Scientist: The target is UPF0250 protein Bphy_0213 from Paraburkholderia phymatum.

Target sequence: MSPVNESLIDFPCDFPIKVMGKSHPDFQTTIVEVIRQFDGGFDAERVEVRPSSGGNYTGLTVTVRALNREHLDDIYRALTGHPMVKVVL

Starting nanobody sequence: ELQLVESGGGLVQAGGSLTVSCAASGFTLEYDNMGWSRQAPGKERELVAYINYKGKLWYEDTVKGRFTISRDNAKNTLYLQMNSLKPEDTAMYYCARQITERPYAIYWGQGTQVTVSG

Structure prediction before any mutation:
């Protein structure tokens, strides 16, 4: 994940978030449901999926419509706190 | 002055061990999420090990069981102990800081080269 310069972020914006967790048939659907609590217009078809080489984890890149810094941080906190999620970048 | 300085890289034979270090200054690494990423020539940078501010650990599949991430809060230093090294582990290793209160803000060090010869 590339560094982000907070002083140059123009909200609202589309912001990519990488979410990694143990592989599970419901992982993607569950994460989309979490995102939609914060971004009601979220387009689930734009989710990028990257399974690990050994199949033990799944990485998702979800691009959210971030309204402001607090909104983006709230999304990150919700993902970080989710039991299926190991890393949010 | 905020810095992440990696060290401890070098040339090691396959099957060997190496520890790389990341000295942090300008912040207290204990309170943030920290990680190690690596980048081999011509490839994307990939996260290999991660420790959050509460101590939750994550390892990428190909290093699980061989690599151990840890921190020494007294020295403000992050470590990656690498055992059973393979030529595929050859890469530039980067320390990463993810700020707990602003988790989308991620900072990288300059990296330390690890080369594993067969």
């Amino acid at each position: 994940m590339s560094p982000v310069n907070e002083s140059l972020i123009d909200f609202p914006c589309d912001f990519p978030i990488k979410v990694m967790g143990k592989s599970h048939p419901d992982f993607q659907t569950t994460i989309v449901e979490v995102i939609r609590q914060f971004d009601g217009g979220f387009d689930a078809e734009r989710v990028e999926v990257r399974p690990s080489s050994g199949g033990n984890y799944t990485g998702l890149t979800v691009t959210v419509r971030a309204l402001n810094r607090e909104h983006l941080d709230d999304i990150y906190r919700a993902l970080t706190g989710h039991p299926m999620v190991k890393v949010v970048l | 002055e905020l810095q992440l300085v990696e060290s401890g890289g070098g040339l090691v034979q396959a099957g060997g061990s190496l520890t790389v270090s990341c000295a942090a200054s300008g912040f207290t690494l204990e309170y943030d999420n920290m990680g190690w990423s690596r980048q081999a020539p011509g490839k994307e940078r990939e996260l290999v090990a991660y420790i959050n501010y509460k101590g939750k650990l994550w390892y990428e599949d190909t290093v699980k069981g061989r690599f151990t991430i840890s921190r020494d809060n007294a020295k403000n230093t992050l470590y990656l102990q690498m055992n059973s090294l393979k030529p595929e582990d050859t890469a530039m290793y980067y320390c990463a800081r993810q700020i707990t209160e602003r988790p989308y803000a991620i900072y990288w060090g300059q990296g330390t080269q690890v080369t594993v010869s067969g």

Colleague: All the structures and effects we discuss are model predictions, with no experimental test behind them.

Scientist: The first round mutates the binder's tyrosine 50 to aspartate, tyrosine 104 to glutamine and isoleucine 106 to tryptophan. What happens?

Colleague: Predicted binding is reduced, so we keep the starting design. There, Tyr104 nestles among the target's Ile9, Phe15, Leu72, Tyr76 and charged neighbors, while Tyr50 and Ile106 cover target Val87 and Leu89. Trading rings for smaller polar groups probably costs hydrophobic packing, though the mutant cannot be placed reliably.

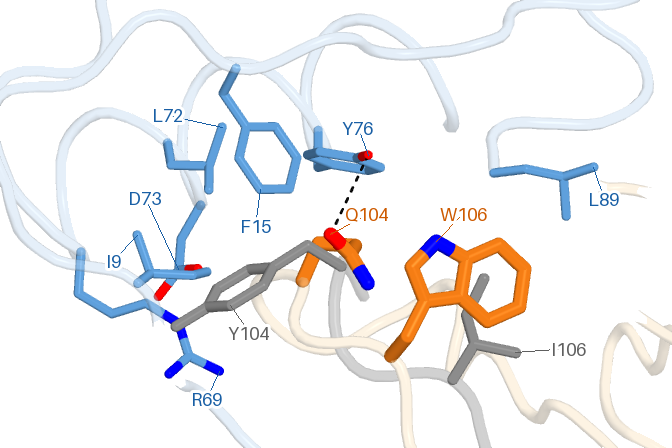
Tyrosine 104 to glutamine and isoleucine 106 to tryptophan, with old side chains gray, new ones orange, and target residues including Phe15, Tyr76 and Leu89 blue. These views use one predicted model apiece and draw its polar contacts as dashes; the text counts only contacts that most of the models share.

Scientist: What about tryptophan 58 to isoleucine, arginine 102 to serine and proline 103 to tryptophan?

Colleague: That scores below the start. Originally, Trp58 lies against the target's Met20, Tyr57, Lys86 and Val87, Arg102 forms a salt bridge with target Glu6, and Pro103 meets target Tyr76. The new binding geometry is uncertain, and no single mutation can be blamed.

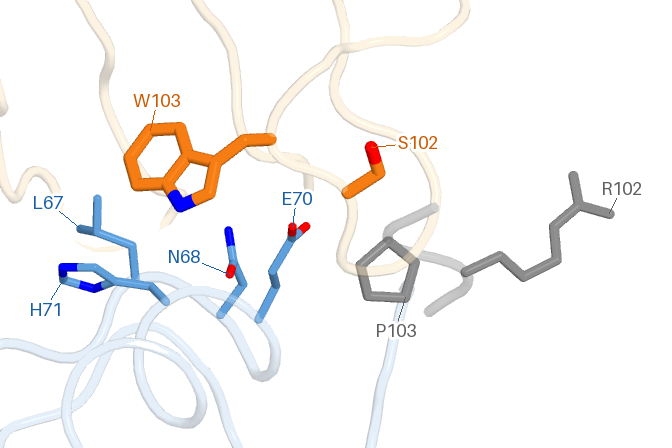
Proline 103 to tryptophan and arginine 102 to serine near target Leu67, Asn68, Glu70 and His71, with the old binder overlaid on the new pose.

Scientist: And tryptophan 58 to tyrosine alone?

Colleague: Predicted binding is essentially unchanged, and Trp58 stays. Tyrosine reaches the same target residues, suggesting that a smaller aromatic ring can cover this patch.

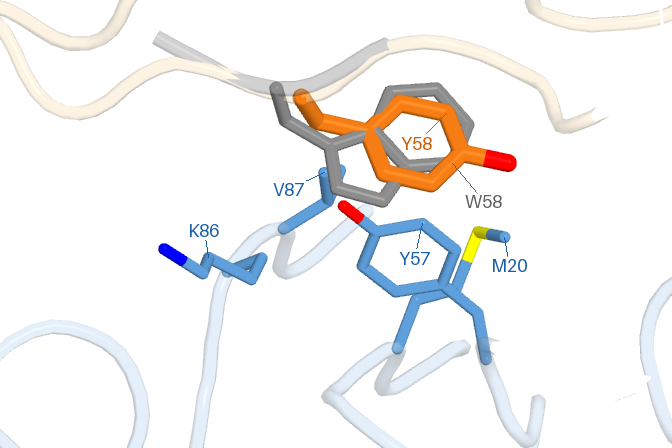
Tryptophan 58 to tyrosine beside target Met20, Tyr57, Lys86 and Val87.

Scientist: Next come glutamate 30 to arginine, threonine 100 to serine and isoleucine 106 to valine.

Colleague: They score about level with the start and are not kept. Neither Glu30 nor Thr100 has a steady target contact to lose. Valine shortens the side chain that met target Leu89, but whether it still reaches is unclear, because the pose is unreliable.

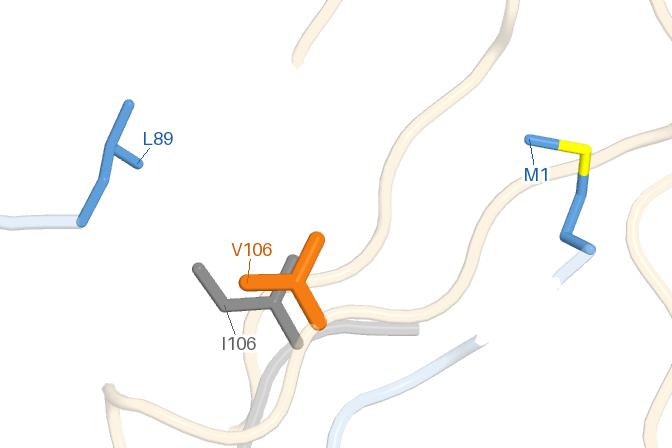
Isoleucine 106 to valine with target Met1 and Leu89.

Scientist: How do tyrosine 50 to histidine, arginine 102 to asparagine and isoleucine 106 to methionine fare?

Colleague: The combination is computed to be unfavorable. It removes the charge that paired with target Glu6 and puts a more polar ring and a more flexible chain at the positions facing target Val87 and Leu89. Any of these could matter, and no dependable pose emerges.

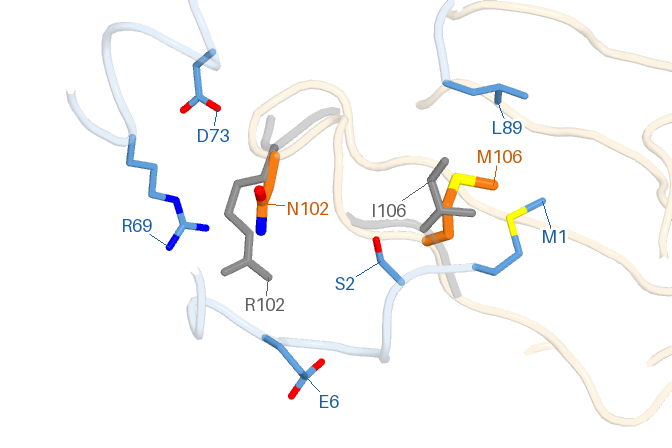
Arginine 102 to asparagine and isoleucine 106 to methionine with target Glu6, Arg69, Asp73 and Leu89.

Scientist: What does arginine 102 to lysine do by itself?

Colleague: It leaves predicted binding about the same, so arginine remains. Arg102 sits near both the target's negative Glu6 and its positive Arg69. Lysine may preserve that mix of attraction and repulsion, although its placement is uncertain.

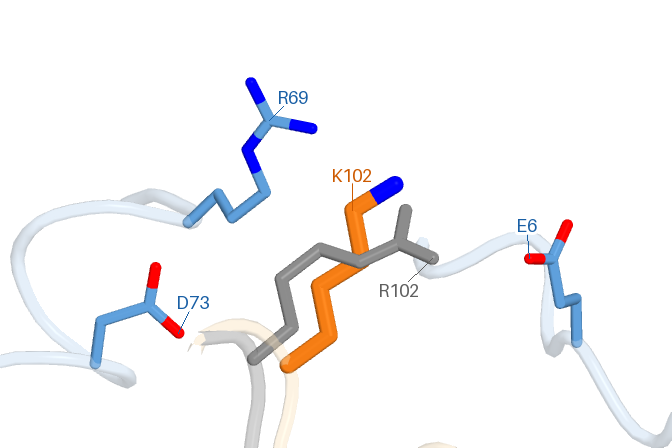
Arginine 102 to lysine with target Glu6, Arg69 and Asp73.

Scientist: And alanine 105 to leucine?

Colleague: Predicted binding is improved, and this becomes the working design. Leucine adds hydrophobic bulk to the binder's CDR3 loop, yet like alanine it only grazes target Glu6. The contacts don't explain the gain.

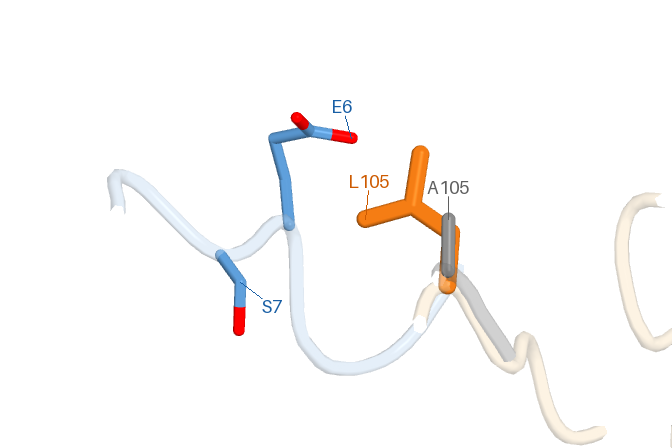
Alanine 105 to leucine beside target Glu6 and Ser7.

Scientist: On that background, what about arginine 102 to threonine with tyrosine 104 to aspartate?

Colleague: The pair scores far below the working design. In that design, Arg102 forms a salt bridge with target Asp73, while Tyr104 hydrogen-bonds to the same residue and rests against the target's Ile9, Phe15, Leu72 and Tyr76. Aspartate would plausibly suit this greasy site poorly, especially beside another acid. However, the mutant's pose is unresolved and both positions change together.

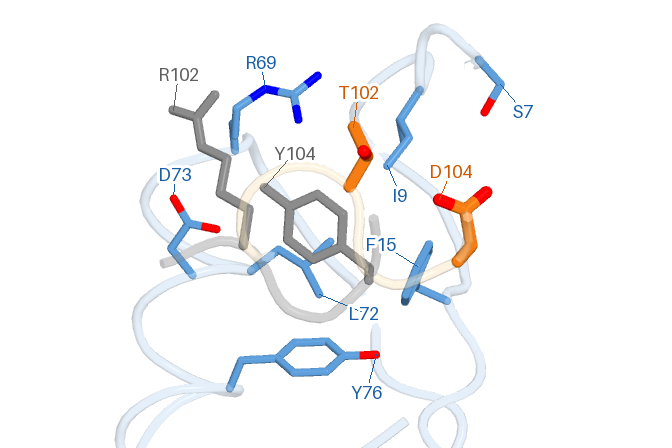
Tyrosine 104 to aspartate and arginine 102 to threonine with target Ile9, Phe15, Leu72, Asp73 and Tyr76.

Scientist: The next round takes isoleucine 99 to leucine, arginine 102 to histidine and proline 103 to alanine.

Colleague: This is computed to be favorable, and all three join the working design. His102 hydrogen-bonds to target Asp73 and, being mostly neutral, may avoid arginine's repulsion from target Arg69. Ala103 retains the contact with target Tyr76, and Leu99 has no steady partner. Elsewhere, the binder's Glu44 gains a salt bridge to target Arg50, and its Leu47 and Ile106 meet target Leu89, though its Tyr104 loses the bond to Asp73. The credit cannot be divided among the mutations.

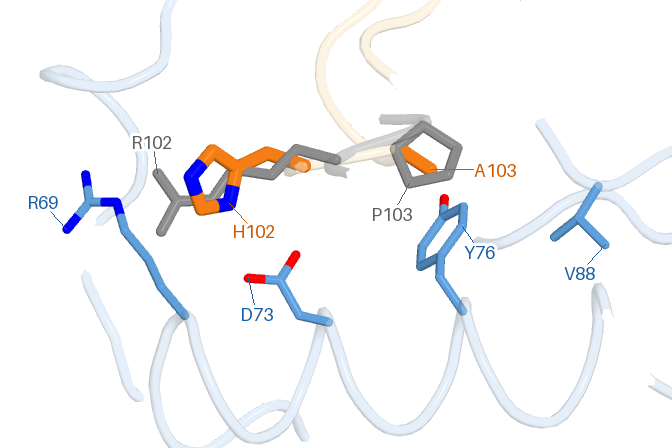
Arginine 102 to histidine and proline 103 to alanine with target Arg69, Asp73, Tyr76 and Val88.

Scientist: What follows from tyrosine 50 to phenylalanine, lysine 56 to glutamine and isoleucine 106 to tryptophan?

Colleague: Predicted binding is greatly reduced. Phe50 and Trp106 still touch target Val87 and Leu89, and Gln56 removes a like charge near target Lys86. But the binder shifts, losing its Glu44 salt bridge, the contact of Trp58 with target Tyr57, and the hydrogen bond from Asp61 to target Ser52. Tryptophan's bulk at 106 might drive the shift, but it is not tested alone.

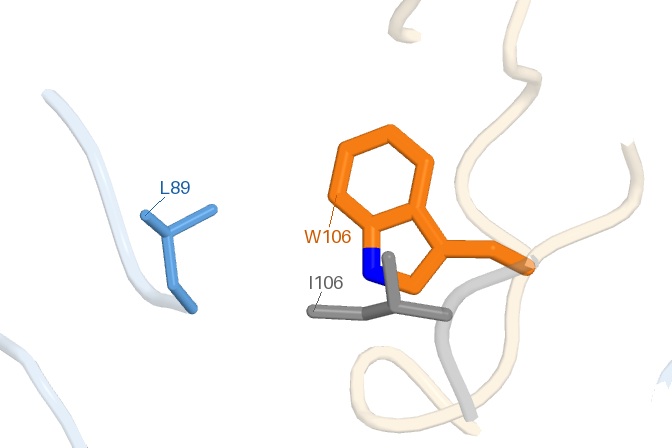
Isoleucine 106 to tryptophan beside target Leu89.

Scientist: How about tryptophan 58 to phenylalanine, alanine 103 to proline and leucine 105 to alanine?

Colleague: That scores below the working design. Phe58 keeps the target's Met20, Tyr57 and Val87 but loses Lys86. Pro103 and Ala105 still meet target Tyr76 and Glu6, respectively. Both undo adopted mutations, and since Leu105 helped on its own, its removal is a reasonable suspect.

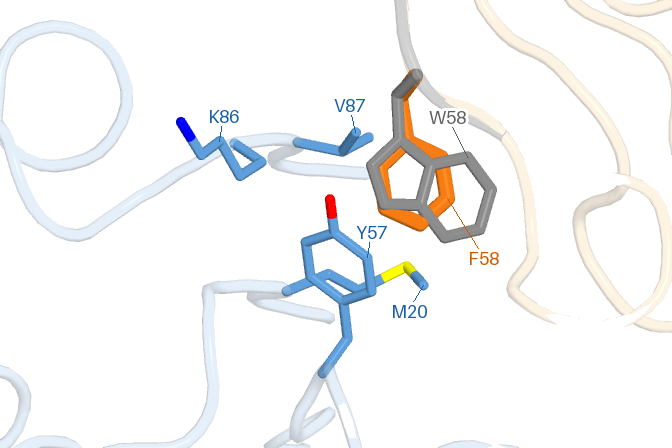
Tryptophan 58 to phenylalanine with target Met20, Tyr57, Lys86 and Val87.

Scientist: And tryptophan 58 to tyrosine with isoleucine 106 to methionine?

Colleague: Together they are computed to be strongly unfavorable. No trustworthy pose shows what becomes of the contacts around target Met20 and Leu89. Tyr58 was tolerated earlier, so suspicion falls on flexible methionine replacing branched isoleucine, although the background has changed since then.

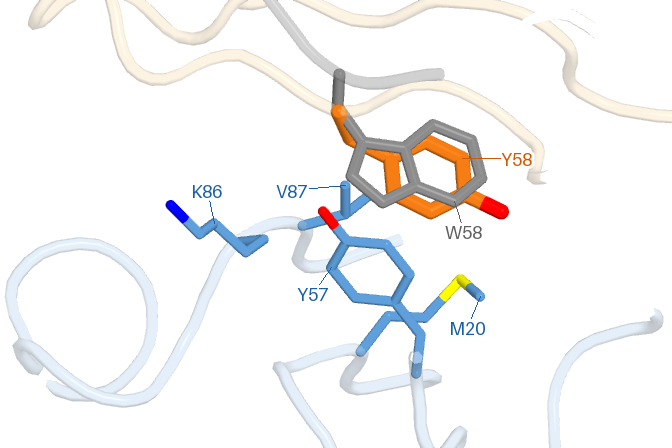
Tryptophan 58 to tyrosine with target Met20, Tyr57, Lys86 and Val87.

Scientist: What about just histidine 102 to glutamine?

Colleague: Predicted binding is reduced. Histidine both presses against target Asp73 and hydrogen-bonds to it, whereas glutamine has only a backbone hydrogen bond there. Removing the positive charge is apparently not the whole story, and the ring's fit may count too.

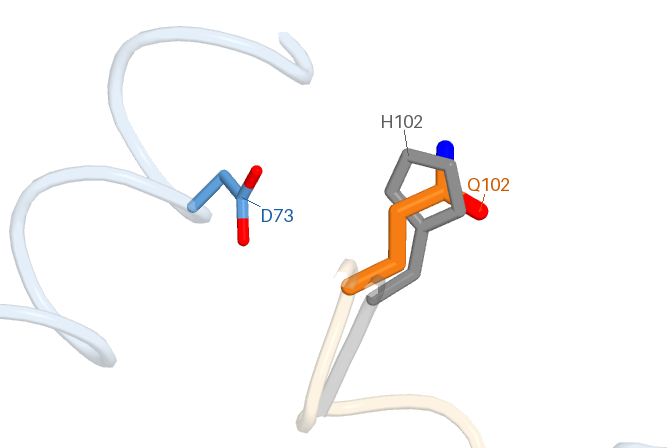
Histidine 102 to glutamine beside target Asp73.

Scientist: Next are glutamate 101 to valine and leucine 105 to histidine.

Colleague: Predicted binding is roughly unchanged, so neither is adopted. Binder position 101 only brushes the target either way. Leu105 by now leans on target Glu6, while His105 touches the target's Val4, Asn5 and Glu6 and hydrogen-bonds to that stretch of backbone. Lost binder contacts, Glu44 with target Arg50 and Leu47 with target Leu89, may offset this.

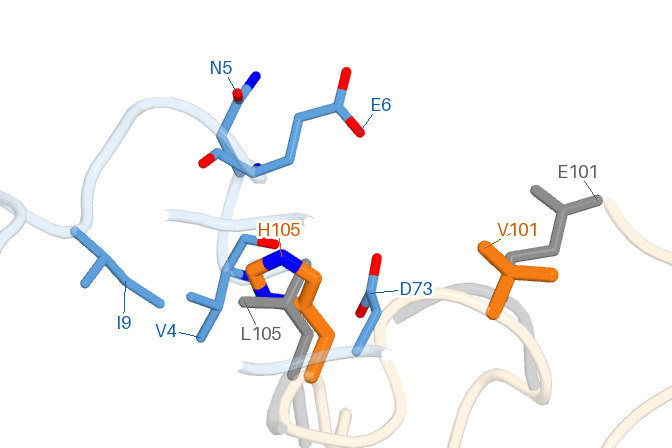
Leucine 105 to histidine and glutamate 101 to valine with target Val4, Asn5, Glu6 and Asp73.

Scientist: What happens with histidine 102 to arginine and alanine 103 to glycine?

Colleague: The result scores below the working design. Arg102 forms salt bridges with target Glu6 and Asp73 but again lies near target Arg69. Glycine, lacking alanine's methyl group, scarcely reaches target Tyr76 and may loosen the loop. Contacts with target Arg50 and Leu89 also disappear, so new salt bridges need not mean a better interface.

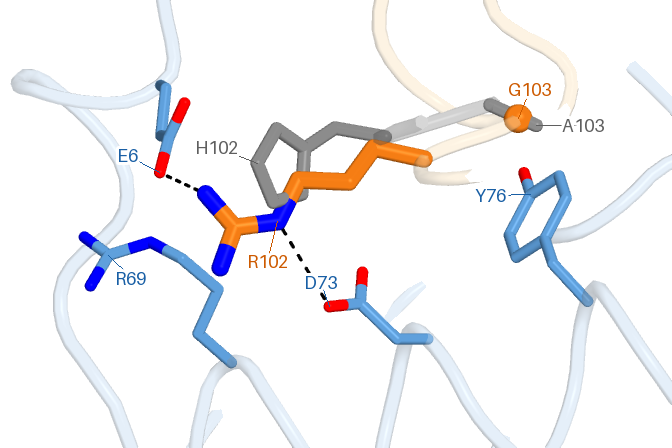
Histidine 102 to arginine and alanine 103 to glycine with target Glu6, Arg69, Asp73 and Tyr76.

Scientist: And lysine 54 to glycine, tryptophan 58 to phenylalanine and histidine 102 to glutamine?

Colleague: This set is computed to be unfavorable. Binder position 54 has no steady contact before or after, and Phe58 here reaches only target Tyr57 and Val87. Gln102 touches target Arg69 but again holds target Asp73 only through a backbone hydrogen bond. Glutamine was unfavorable alone, so it probably contributes.

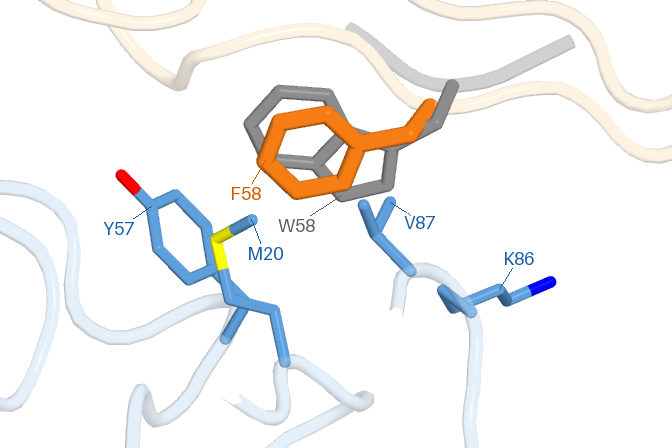
Tryptophan 58 to phenylalanine near target Met20, Tyr57, Lys86 and Val87.

Scientist: What about asparagine 52 to aspartate with tryptophan 58 to phenylalanine?

Colleague: That scores above the working design, and both are carried forward. Phe58 covers the target's Met20, Tyr57 and Val87, giving up Lys86, and the binder's Tyr50 now also reaches target Leu89. Neither asparagine nor aspartate at 52 makes a steady contact. Phenylalanine appeared in two unfavorable combinations and is never tested alone, so the gain belongs to the pair.

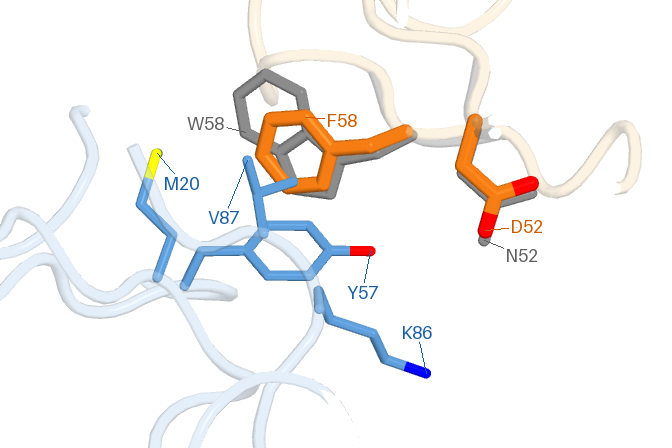
Tryptophan 58 to phenylalanine and asparagine 52 to aspartate with target Met20, Tyr57, Lys86 and Val87.

Scientist: How do phenylalanine 58 to valine and tyrosine 107 to glutamine fare?

Colleague: They reduce predicted binding and are dropped. Val58 keeps target Val87 but seems too short to reach target Met20 and Tyr57. Tyr107 lay against target Asn5 and hydrogen-bonded to its backbone, whereas Gln107 touches target Pro3 instead. Losing either ring could be responsible.

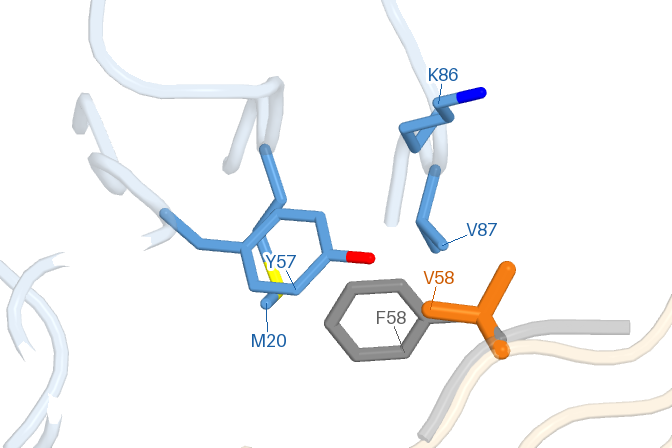
Phenylalanine 58 to valine with target Met20, Tyr57, Lys86 and Val87.

Scientist: Which design comes out best overall?

Colleague: The one carrying asparagine 52 to aspartate, tryptophan 58 to phenylalanine, isoleucine 99 to leucine, arginine 102 to histidine, proline 103 to alanine and alanine 105 to leucine. It scores far above the start, with moderate confidence in its predicted interface.

Final sequence: ELQLVESGGGLVQAGGSLTVSCAASGFTLEYDNMGWSRQAPGKERELVAYIDYKGKLFYEDTVKGRFTISRDNAKNTLYLQMNSLKPEDTAMYYCARQLTEHAYLIYWGQGTQVTVSG

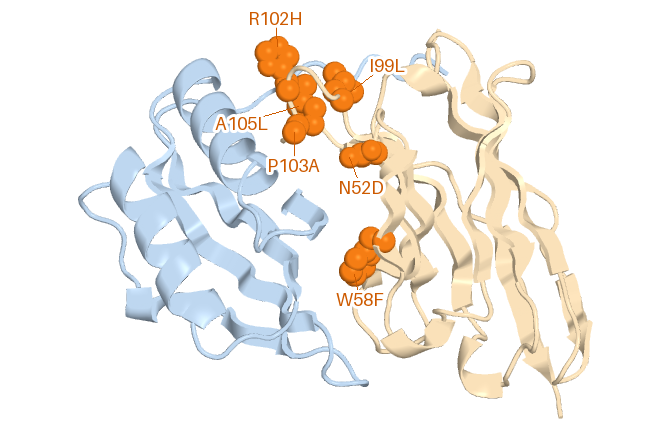
The final complex, with the target pale blue, the binder pale orange and side chains that differ from the start as orange spheres.

Scientist: So what does this target want from a binder?

Colleague: The predictions favor covering two hydrophobic patches. On the target's strands, they favor an aromatic ring at binder position 58 across target Met20, Tyr57 and Val87, with the binder's Leu47, Tyr50 and Ile106 over the surface formed by target Val87 and Leu89. On the helical side, they favor binder Tyr104 among target Ile9, Phe15, Leu72 and Tyr76, His102 against target Asp73, and Ala103 on target Tyr76. Leucine is preferred to alanine at binder position 105, for unclear reasons.

Polar contacts complete the modelled interface: binder Glu44 with target Arg50, binder Glu60 and Asp61 with the target loop from Ser52 to Asn56, and binder Gln98 and Tyr107 with the backbones of target Val88 and Asn5. None of these is probed alone.

In the binder, the predictions argue against replacing His102 with glutamine. Less certainly, because the evidence comes from combined mutations, they also disfavor aspartate or glutamine at 104, valine or isoleucine at 58, glycine at 103, and tryptophan or methionine at 106.